User: An aspartate sits on a strand of my target, a pyridoxamine 5'-phosphate oxidase family protein from Pseudonocardiaceae. How does my nanobody meet the site around it?

Target: MSETAVSALARTTLAAHQSLYLATAGASGPWVNGVFFAEADLFTLVLVLEQRGRTLAAIRENPVASVIVSTGSPADPFLQASVRVEILDGDEAQAARDLLVAKVPYATPFLDTPIETVRLHVDSWRVTDIPNGMLPGRELAAV

Starting nanobody: QVQLVESGGGLVQPGRSLRLSCAASGYDFSGSAMAWYRQAPGKQRELVASISSSGYTYYADSVKGRFTISRDNGKNTVYLQMNSLKPEDTAVYYCNVGAGKYWGQGTQVTVSS

Predicted complex (target, then binder):
Amino acid sequence: MSETAVSALARTTLAAHQSLYLATAGASGPWVNGVFFAEADLFTLVLVLEQRGRTLAAIRENPVASVIVSTGSPADPFLQASVRVEILDGDEAQAARDLLVAKVPYATPFLDTPIETVRLHVDSWRVTDIPNGMLPGRELAAV
Amino acid sequence: QVQLVESGGGLVQPGRSLRLSCAASGYDFSGSAMAWYRQAPGKQRELVASISSSGYTYYADSVKGRFTISRDNGKNTVYLQMNSLKPEDTAVYYCNVGAGKYWGQGTQVTVSS
């Protein structure tokens, strides 16, 4: 599968999902959370986290996390990455929240609760598609 | 060296149309969310319309039915077709790429008799 085909598969996989699983590694050990998200671009995701939640607490201790975008079945394409988490404020945070609710309208009530807005930076996706012979996964680098 | 070049603003009479364009370079436009925001004097910047990389669109209630956002990935360009313009549409219109990552310099739209 060509680089262009791998990139297209990653884009369609992101577009097909409204949530991801975000794994964090703070002082209390590993923790994983299901979180609504939107893709700002192929290598940039945006989402909101509860201000007093365990996920955000872990991120404040260690801004490196991991994500998987998957149906939960290896029979479907899935994406994995290590990410760096950036906590946003101001106009950037508002633009991220605007994109999130445009993709996931039912996230709107959560925006009226105590949340922080974050951006996930992806340097490289690992793209896996077992039925089409993409195993081990192919790396898709941002640059 | 991401560049956003906006065009198409101007002065028009109420009821007329304008088409804004924003050409992007130095960025993977096909994989990016794009949006138009506007800011009138003394007001907060507000989302007007957005379009996802997959083509899903969103419109503010104040412009639904009058404005249409579209993208041409072959030209790395996002458009805002603004029909039935009203004086309250007067604002500086900003192109936004990547949900706040990159902003254009803005283009003035003035609707007045």
């Amino acid at each position: 599968m060509s680089e262009t085909a791998v990139s297209a598969l990653a884009r369609t996989t992101l577009a097909a999902h409204q949530s991801l699983y975000l794994a964090t590694a703070g002082a209390s050990g590993p923790w994983v959370n299901g979180v609504f998200f939107a893709e700002a671009d192929l290598f940039t995701l945006v989402l909101v986290l509860e201000q007093r939640g365990r996920t955000l607490a872990a991120i404040r201790e260690n801004p490196v996390a991991s994500v998987i975008v998957s149906t939960g079945s290896p029979a479907d394409p899935f994406l994995q990455a290590s990410v760096r988490v950036e906590i946003l404020d101001g106009d950037e945070a508002q633009a991220a929240r605007d994109l999130l609710v445009a993709k996931v309208p039912y996230a709107t009530p959560f925006l009226d609760t105590p949340i922080e807005t974050v951006r996930l930076h992806v340097d490289s996706w690992r793209v896996t598609d077992i039925p089409n012979g993409m195993l081990p996964g192919r790396e898709l680098a941002a640059v | 060296q991401v560049q956003l070049v906006e065009s198409g603003g101007g002065l028009v009479q109420p009821g007329r149309s304008l088409r804004l364009s924003c050409a992007a370079s130095g960025y993977d436009f096909s994989g990016s969310a794009m949006a138009w925001y506007r800011q009138a004097p003394g007001k907060q910047r507000e989302l007007v319309a957005s379009i996802s990389s997959s083509g899903y669109t969103y419109y503010a209630d104040s412009v639904k039915g009058r404005f249409t956002i579209s993208r041409d990935n072959g030209k790395n360009t996002v458009y805002l077709q603004m029909n039935s313009l009203k004086p309250e549409d007067t604002a500086v219109y900003y192109c936004n790429v990547g949900a706040g990552k990159y902003w254009g310099q803005g283009t003035q739209v003035t609707v007045s008799s």

Reply: Every structure and binding effect here is computed, not measured. Numbering is sequential along each chain, not by an antibody scheme.

That aspartate, target Asp41, hydrogen-bonds to binder Tyr27 and forms a salt bridge with binder Lys101. In CDR1, Gly31 and Ala33 pair backbone to backbone with target Leu42 and Ala40. Binder Tyr37, Leu47, Tyr58 and Ala99 lie along a target helix. Each variant is built on the best design so far, the parent.

User: What would you expect p.Gly98Leu to do to binding, if anything?

Reply: Probably weaken it, so the parent stays. This CDR3 glycine only grazes the target. Leucine rests against target Ala40, Asp41 and Thr44, but binder Lys101 loses its bonds to the latter two, which may outweigh the added packing.

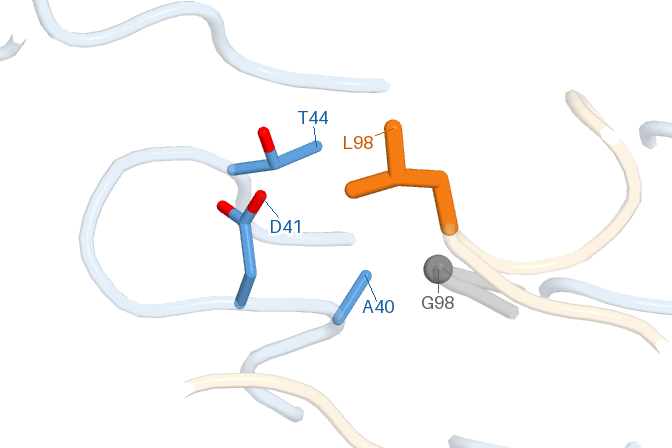
The p.Gly98Leu edit near target Ala40, Asp41 and Thr44, with the old residue gray, the new one orange and the target's residues blue. Throughout, dashed lines are the polar contacts of just the one model drawn; a bond that most other predictions lack is treated as absent in the text.

User: I need a binder at least as good as the parent. Does p.Ser53Leu clear that bar?

Reply: Yes, it is predicted to surpass it, and becomes the parent. Serine in CDR2 has no stable contact, whereas leucine reaches target Glu39, Asp41 and Leu42. Burying that surface seems worth losing the hydrogen bond from binder Lys101 to target Thr44.

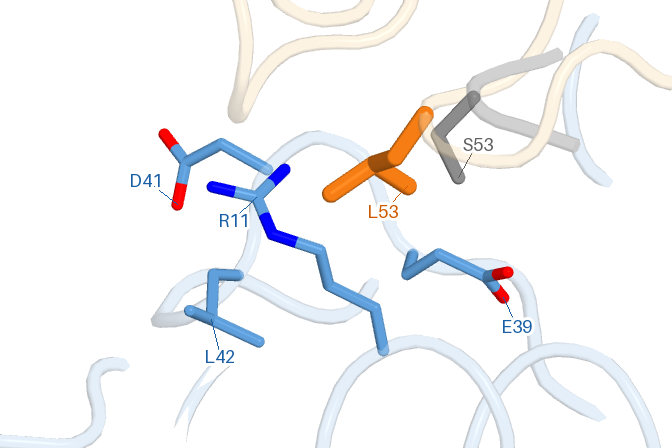
The p.Ser53Leu edit near target Glu39, Asp41 and Leu42.

User: Does p.Gly31Leu weaken binding?

Reply: No, predicted binding looks unaffected, and the parent stays. Leucine keeps the backbone bond to target Leu42 and leans on that residue, while binder Ser32 gains a hydrogen bond to target Ala40's backbone. These additions bring no clear benefit.

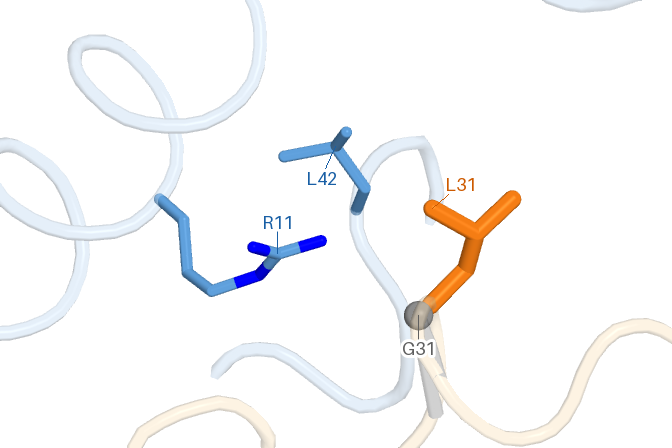
The p.Gly31Leu edit beside target Arg11 and Leu42.

User: What does p.Gly31Asp do to affinity?

Reply: It raises predicted affinity and is carried forward. Aspartate also keeps the backbone bond and touches target Leu42, but adds a salt bridge to target Arg11, which binder Leu53 now meets too. Since leucine at position 31 changes little, the charge is the likely advantage.

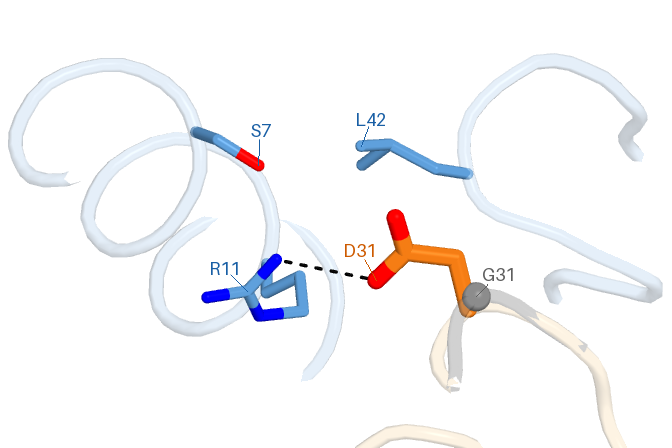
The p.Gly31Asp edit with target Ser7, Arg11 and Leu42.

User: What would you expect from p.Ala99Lys?

Reply: Probably much weaker binding, so alanine stays. This CDR3 alanine sits against target Leu99; with lysine, the binder cannot be placed reliably. A long, charged chain may not fit a spot suited to a methyl group.

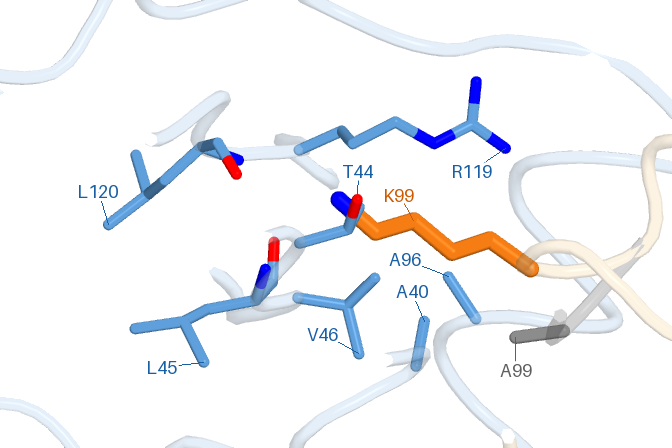
The p.Ala99Lys variant laid onto the parent's pose, near target Val46, Ala96 and Arg119.

User: Is p.Asp31Gly + p.Leu53Arg + p.Gly98Asn at least as good as the parent?

Reply: No, it is predicted to fall far short and is dropped. No dependable arrangement emerges. Glycine cannot form the salt bridge to target Arg11, and arginine replaces a well-packed leucine, but the three effects cannot be separated.

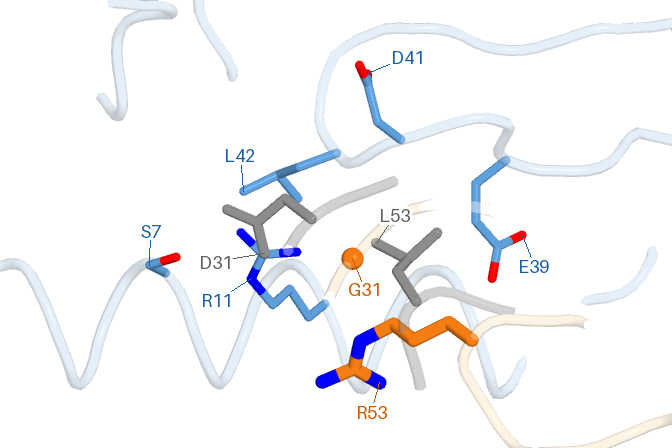
The p.Leu53Arg and p.Asp31Gly edits near target Arg11, Glu39, Asp41 and Leu42.

User: Does p.Tyr58Arg weaken binding?

Reply: Yes, in the prediction it does, so tyrosine stays. Its ring, in CDR2, rests on target Ala102. Arginine keeps that contact and hydrogen-bonds to target Val101's backbone. Other contacts appear elsewhere, while binder Leu53 leaves target Arg11. These changes do not readily explain the decline.

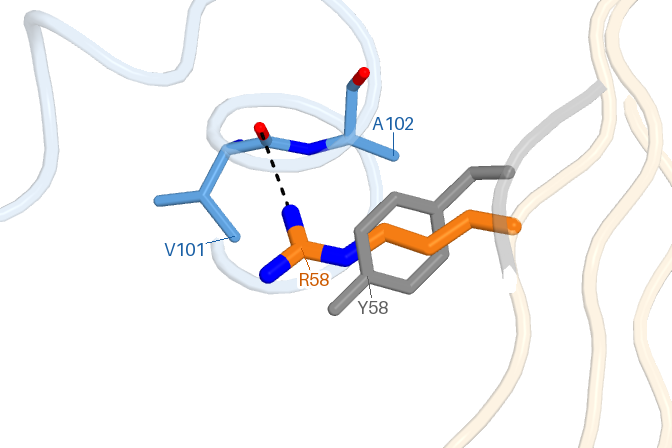
The p.Tyr58Arg edit beside target Val101 and Ala102.

User: What does p.Ser32Asn + p.Tyr56Thr + p.Gly98Asn do to affinity?

Reply: It raises computed affinity, and all three edits enter the parent. Binder positions 32 and 98 go from glancing contact to resting on target Asp41. Asn98 also hydrogen-bonds to it and touches target Ala40. Neither residue at binder position 56 makes lasting contact. Amides suit a carboxylate, a plausible explanation, though no edit is isolated.

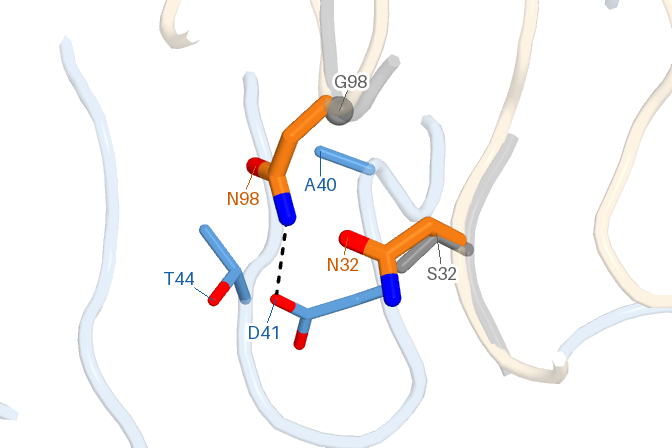
The p.Gly98Asn and p.Ser32Asn edits near target Ala40, Asp41 and Thr44.

User: How would you expect p.Asn32His + p.Ser54Met + p.Gly100Arg to affect binding?

Reply: Probably weaken it greatly; the parent stays. In the parent, Asn32 lies against target Asp41, Ser54 brushes target Ala15, and Gly100 skims target Glu92 and Ala95. All three replacements are larger, so crowding is possible, but there is no reliable structure to show where.

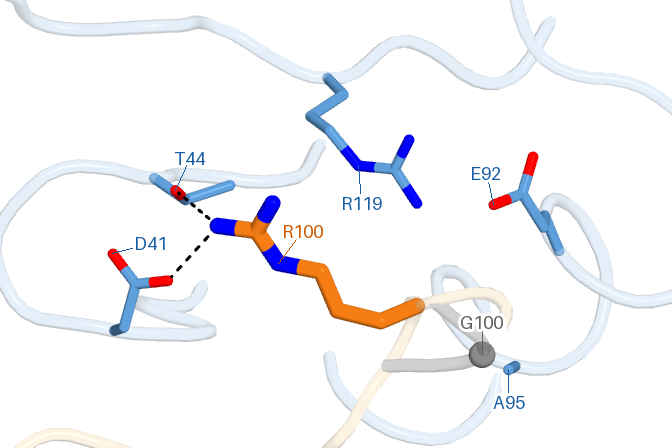
The p.Gly100Arg edit near target Asp41, Glu92 and Arg119.

User: Does p.Leu53Ser at least match the parent?

Reply: No, its predicted binding falls short, so leucine stays. Serine gives up the packing against target Glu39, Asp41 and Leu42, and binder Asn98 stops packing against that aspartate. This reversal supports leucine's value here.

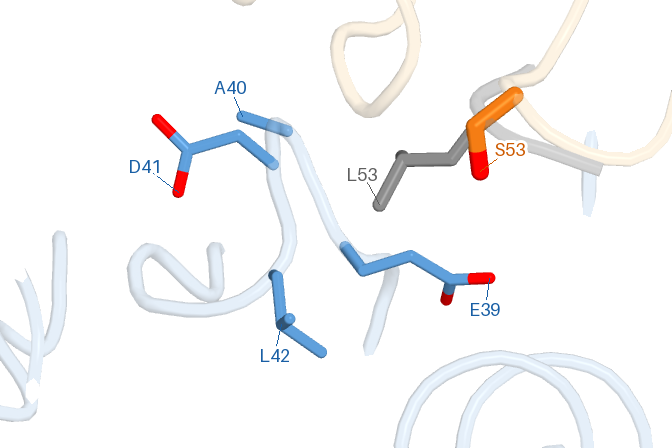
The p.Leu53Ser edit beside target Glu39, Asp41 and Leu42.

User: Does p.Asp31Thr + p.Leu53Gly + p.Asn98Trp weaken binding?

Reply: Yes, the predicted loss is large, and the variant is set aside. It removes the charge facing target Arg11, the leucine covering target Leu42 and the amide bonded to target Asp41. Its placement is uncertain, and any of these could contribute.

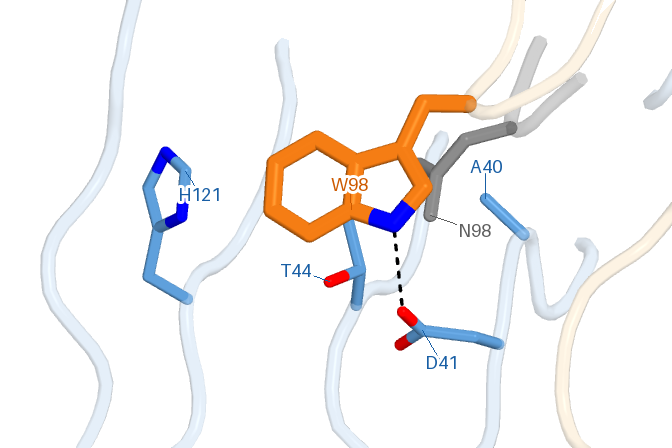
The p.Asn98Trp edit near target Ala40, Asp41, Thr44 and His121.

User: What does p.Ala33Gly + p.Leu53Val + p.Lys101Pro do to affinity?

Reply: It lowers predicted affinity sharply, so the parent stays. No trustworthy complex results. Glycine removes the methyl touching target Ala40 and Leu99, and valine has less reach than leucine. Binder Lys101 has only faint contact, but proline could reshape CDR3. The cause remains unresolved.

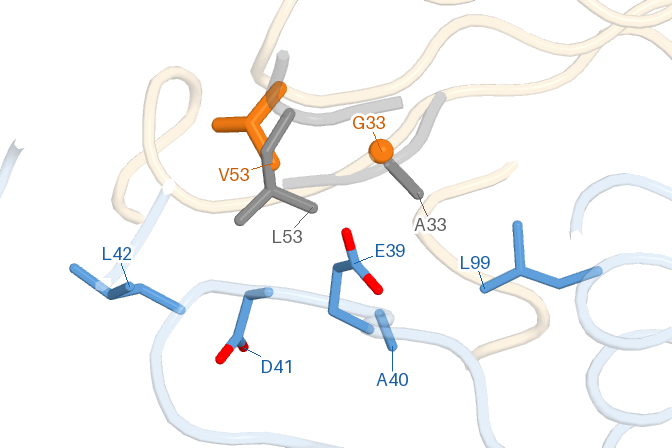
The p.Leu53Val and p.Ala33Gly edits laid onto the parent's pose, near target Ala40, Leu42 and Leu99.

User: What would you expect from p.Ala33Val + p.Leu53Phe + p.Gly100Arg?

Reply: Probably far weaker binding, so none is kept. Valine preserves alanine's contacts, and phenylalanine adds target Arg11 to leucine's. Unlike glycine, the new arginine bonds to target Asp41 and Thr44, but it also approaches target Arg119. Repulsion or crowding may outweigh the gains, though no single edit can be blamed.

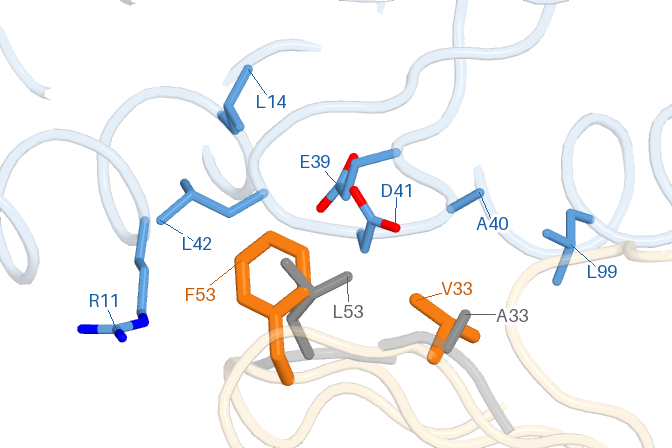
The p.Leu53Phe and p.Ala33Val edits near target Arg11, Ala40, Leu42 and Leu99.

User: I need to match the parent. Does p.Asp31Ala + p.Leu53Ser + p.Asn98Ala clear that bar?

Reply: No, it falls far short in the prediction and is dropped. How it would sit is unclear. The edits strip away the side chains engaging target Arg11 and the Glu39 to Leu42 stretch. Serine at binder position 53 already hurts alone, and the alanines may compound that.

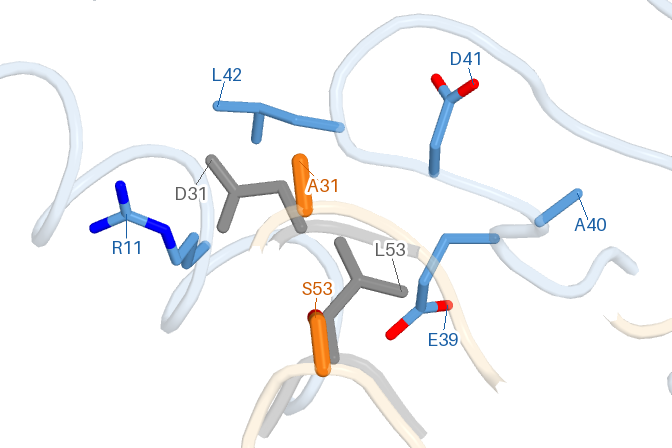
The p.Asp31Ala and p.Leu53Ser edits laid onto the parent's pose, near target Arg11, Asp41 and Leu42.

User: Does p.Asn32Ile weaken binding?

Reply: Yes, it is expected to, so asparagine stays. Both residues lie against target Asp41. A branched hydrocarbon is probably a poorer neighbor for that charge than a polar amide.

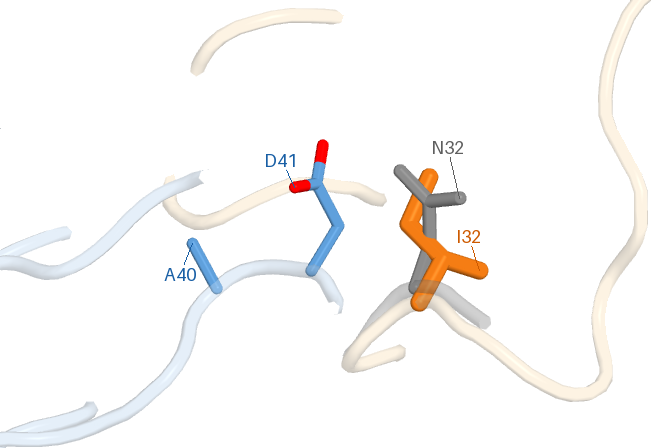
The p.Asn32Ile edit beside target Ala40 and Asp41.

User: What does p.Gly100Gln do to affinity?

Reply: It greatly lowers modelled affinity, so glycine stays. Glycine skims target Glu92 and Ala95, and glutamine only brushes target Asp41, Glu92 and Arg119. The contacts do not explain the drop; perhaps CDR3 needs glycine's backbone freedom.

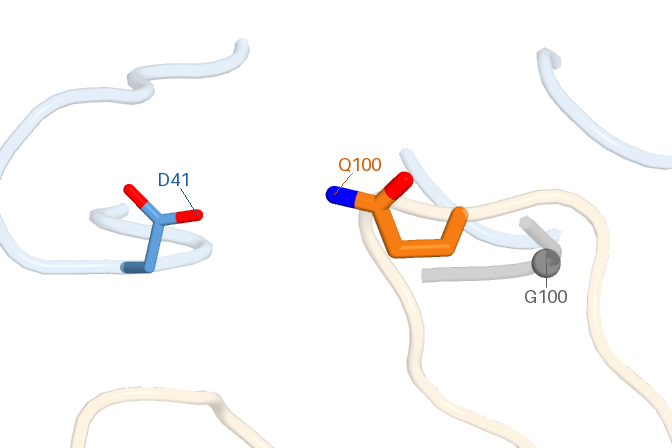
The p.Gly100Gln edit near target Asp41, with the parent laid onto the variant's pose.

User: What would you expect p.Gly100Arg to do alone?

Reply: Probably weaken binding severely, so it is not kept. Where glycine makes little contact, arginine presses against the like-charged target Arg119, and binder Asn98 loses its packing with target Asp41. Repulsion may contribute, but neutral glutamine also fares badly, suggesting that losing glycine is the shared problem.

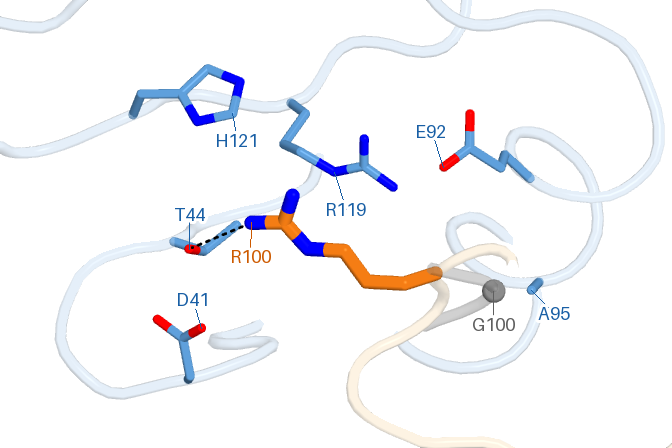
The p.Gly100Arg edit among target Asp41, Glu92, Ala95 and Arg119.

User: Is p.Asn32Tyr at least as good as the parent?

Reply: No, it is predicted to fall far short, and the parent stays. Tyrosine still touches target Asp41, but binder Asn98 no longer packs there. Together with the isoleucine result, this suggests a need for a compact, polar residue.

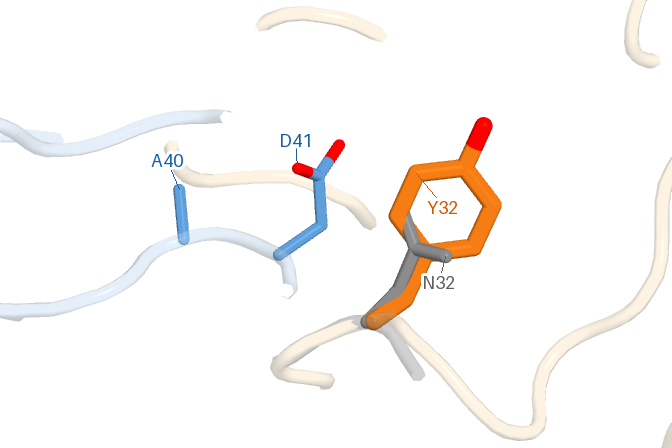
The p.Asn32Tyr edit beside target Ala40 and Asp41.

User: Which design is best overall, and what does this target want?

Reply: The best carries p.Gly31Asp + p.Ser32Asn + p.Ser53Leu + p.Tyr56Thr + p.Gly98Asn. It is predicted to bind far better than the start, with a confidently modelled interface.

Final nanobody: QVQLVESGGGLVQPGRSLRLSCAASGYDFSDNAMAWYRQAPGKQRELVASISLSGTTYYADSVKGRFTISRDNGKNTVYLQMNSLKPEDTAVYYCNVNAGKYWGQGTQVTVSS

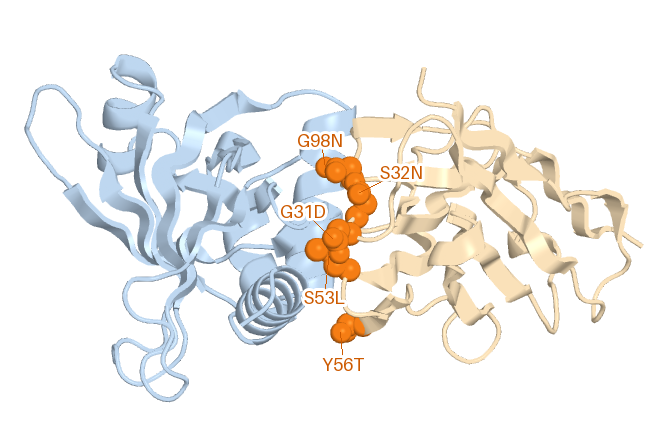
The final complex, with the target pale blue, the binder pale orange and side chains that differ from the start as orange spheres.

The predictions favor a binder that pairs its CDR1 backbone with target Ala40 and Leu42. Around that pairing, they favor an acidic binder residue 31 facing target Arg11, a leucine at 53 covering target Glu39, Asp41 and Leu42, and compact amides at 32 and 98 beside target Asp41, although Asn98's benefit is seen only in combination. Along the target helix, they favor keeping binder Tyr58 against target Ala102 and the small binder Ala99 against target Leu99, with glycine at binder position 100.

They disfavor shrinking binder Leu53 to serine, hydrophobic or bulky residues at 32, leucine at 98, long positive side chains at 58 or 99, and glutamine or arginine at 100, even where such edits add contacts.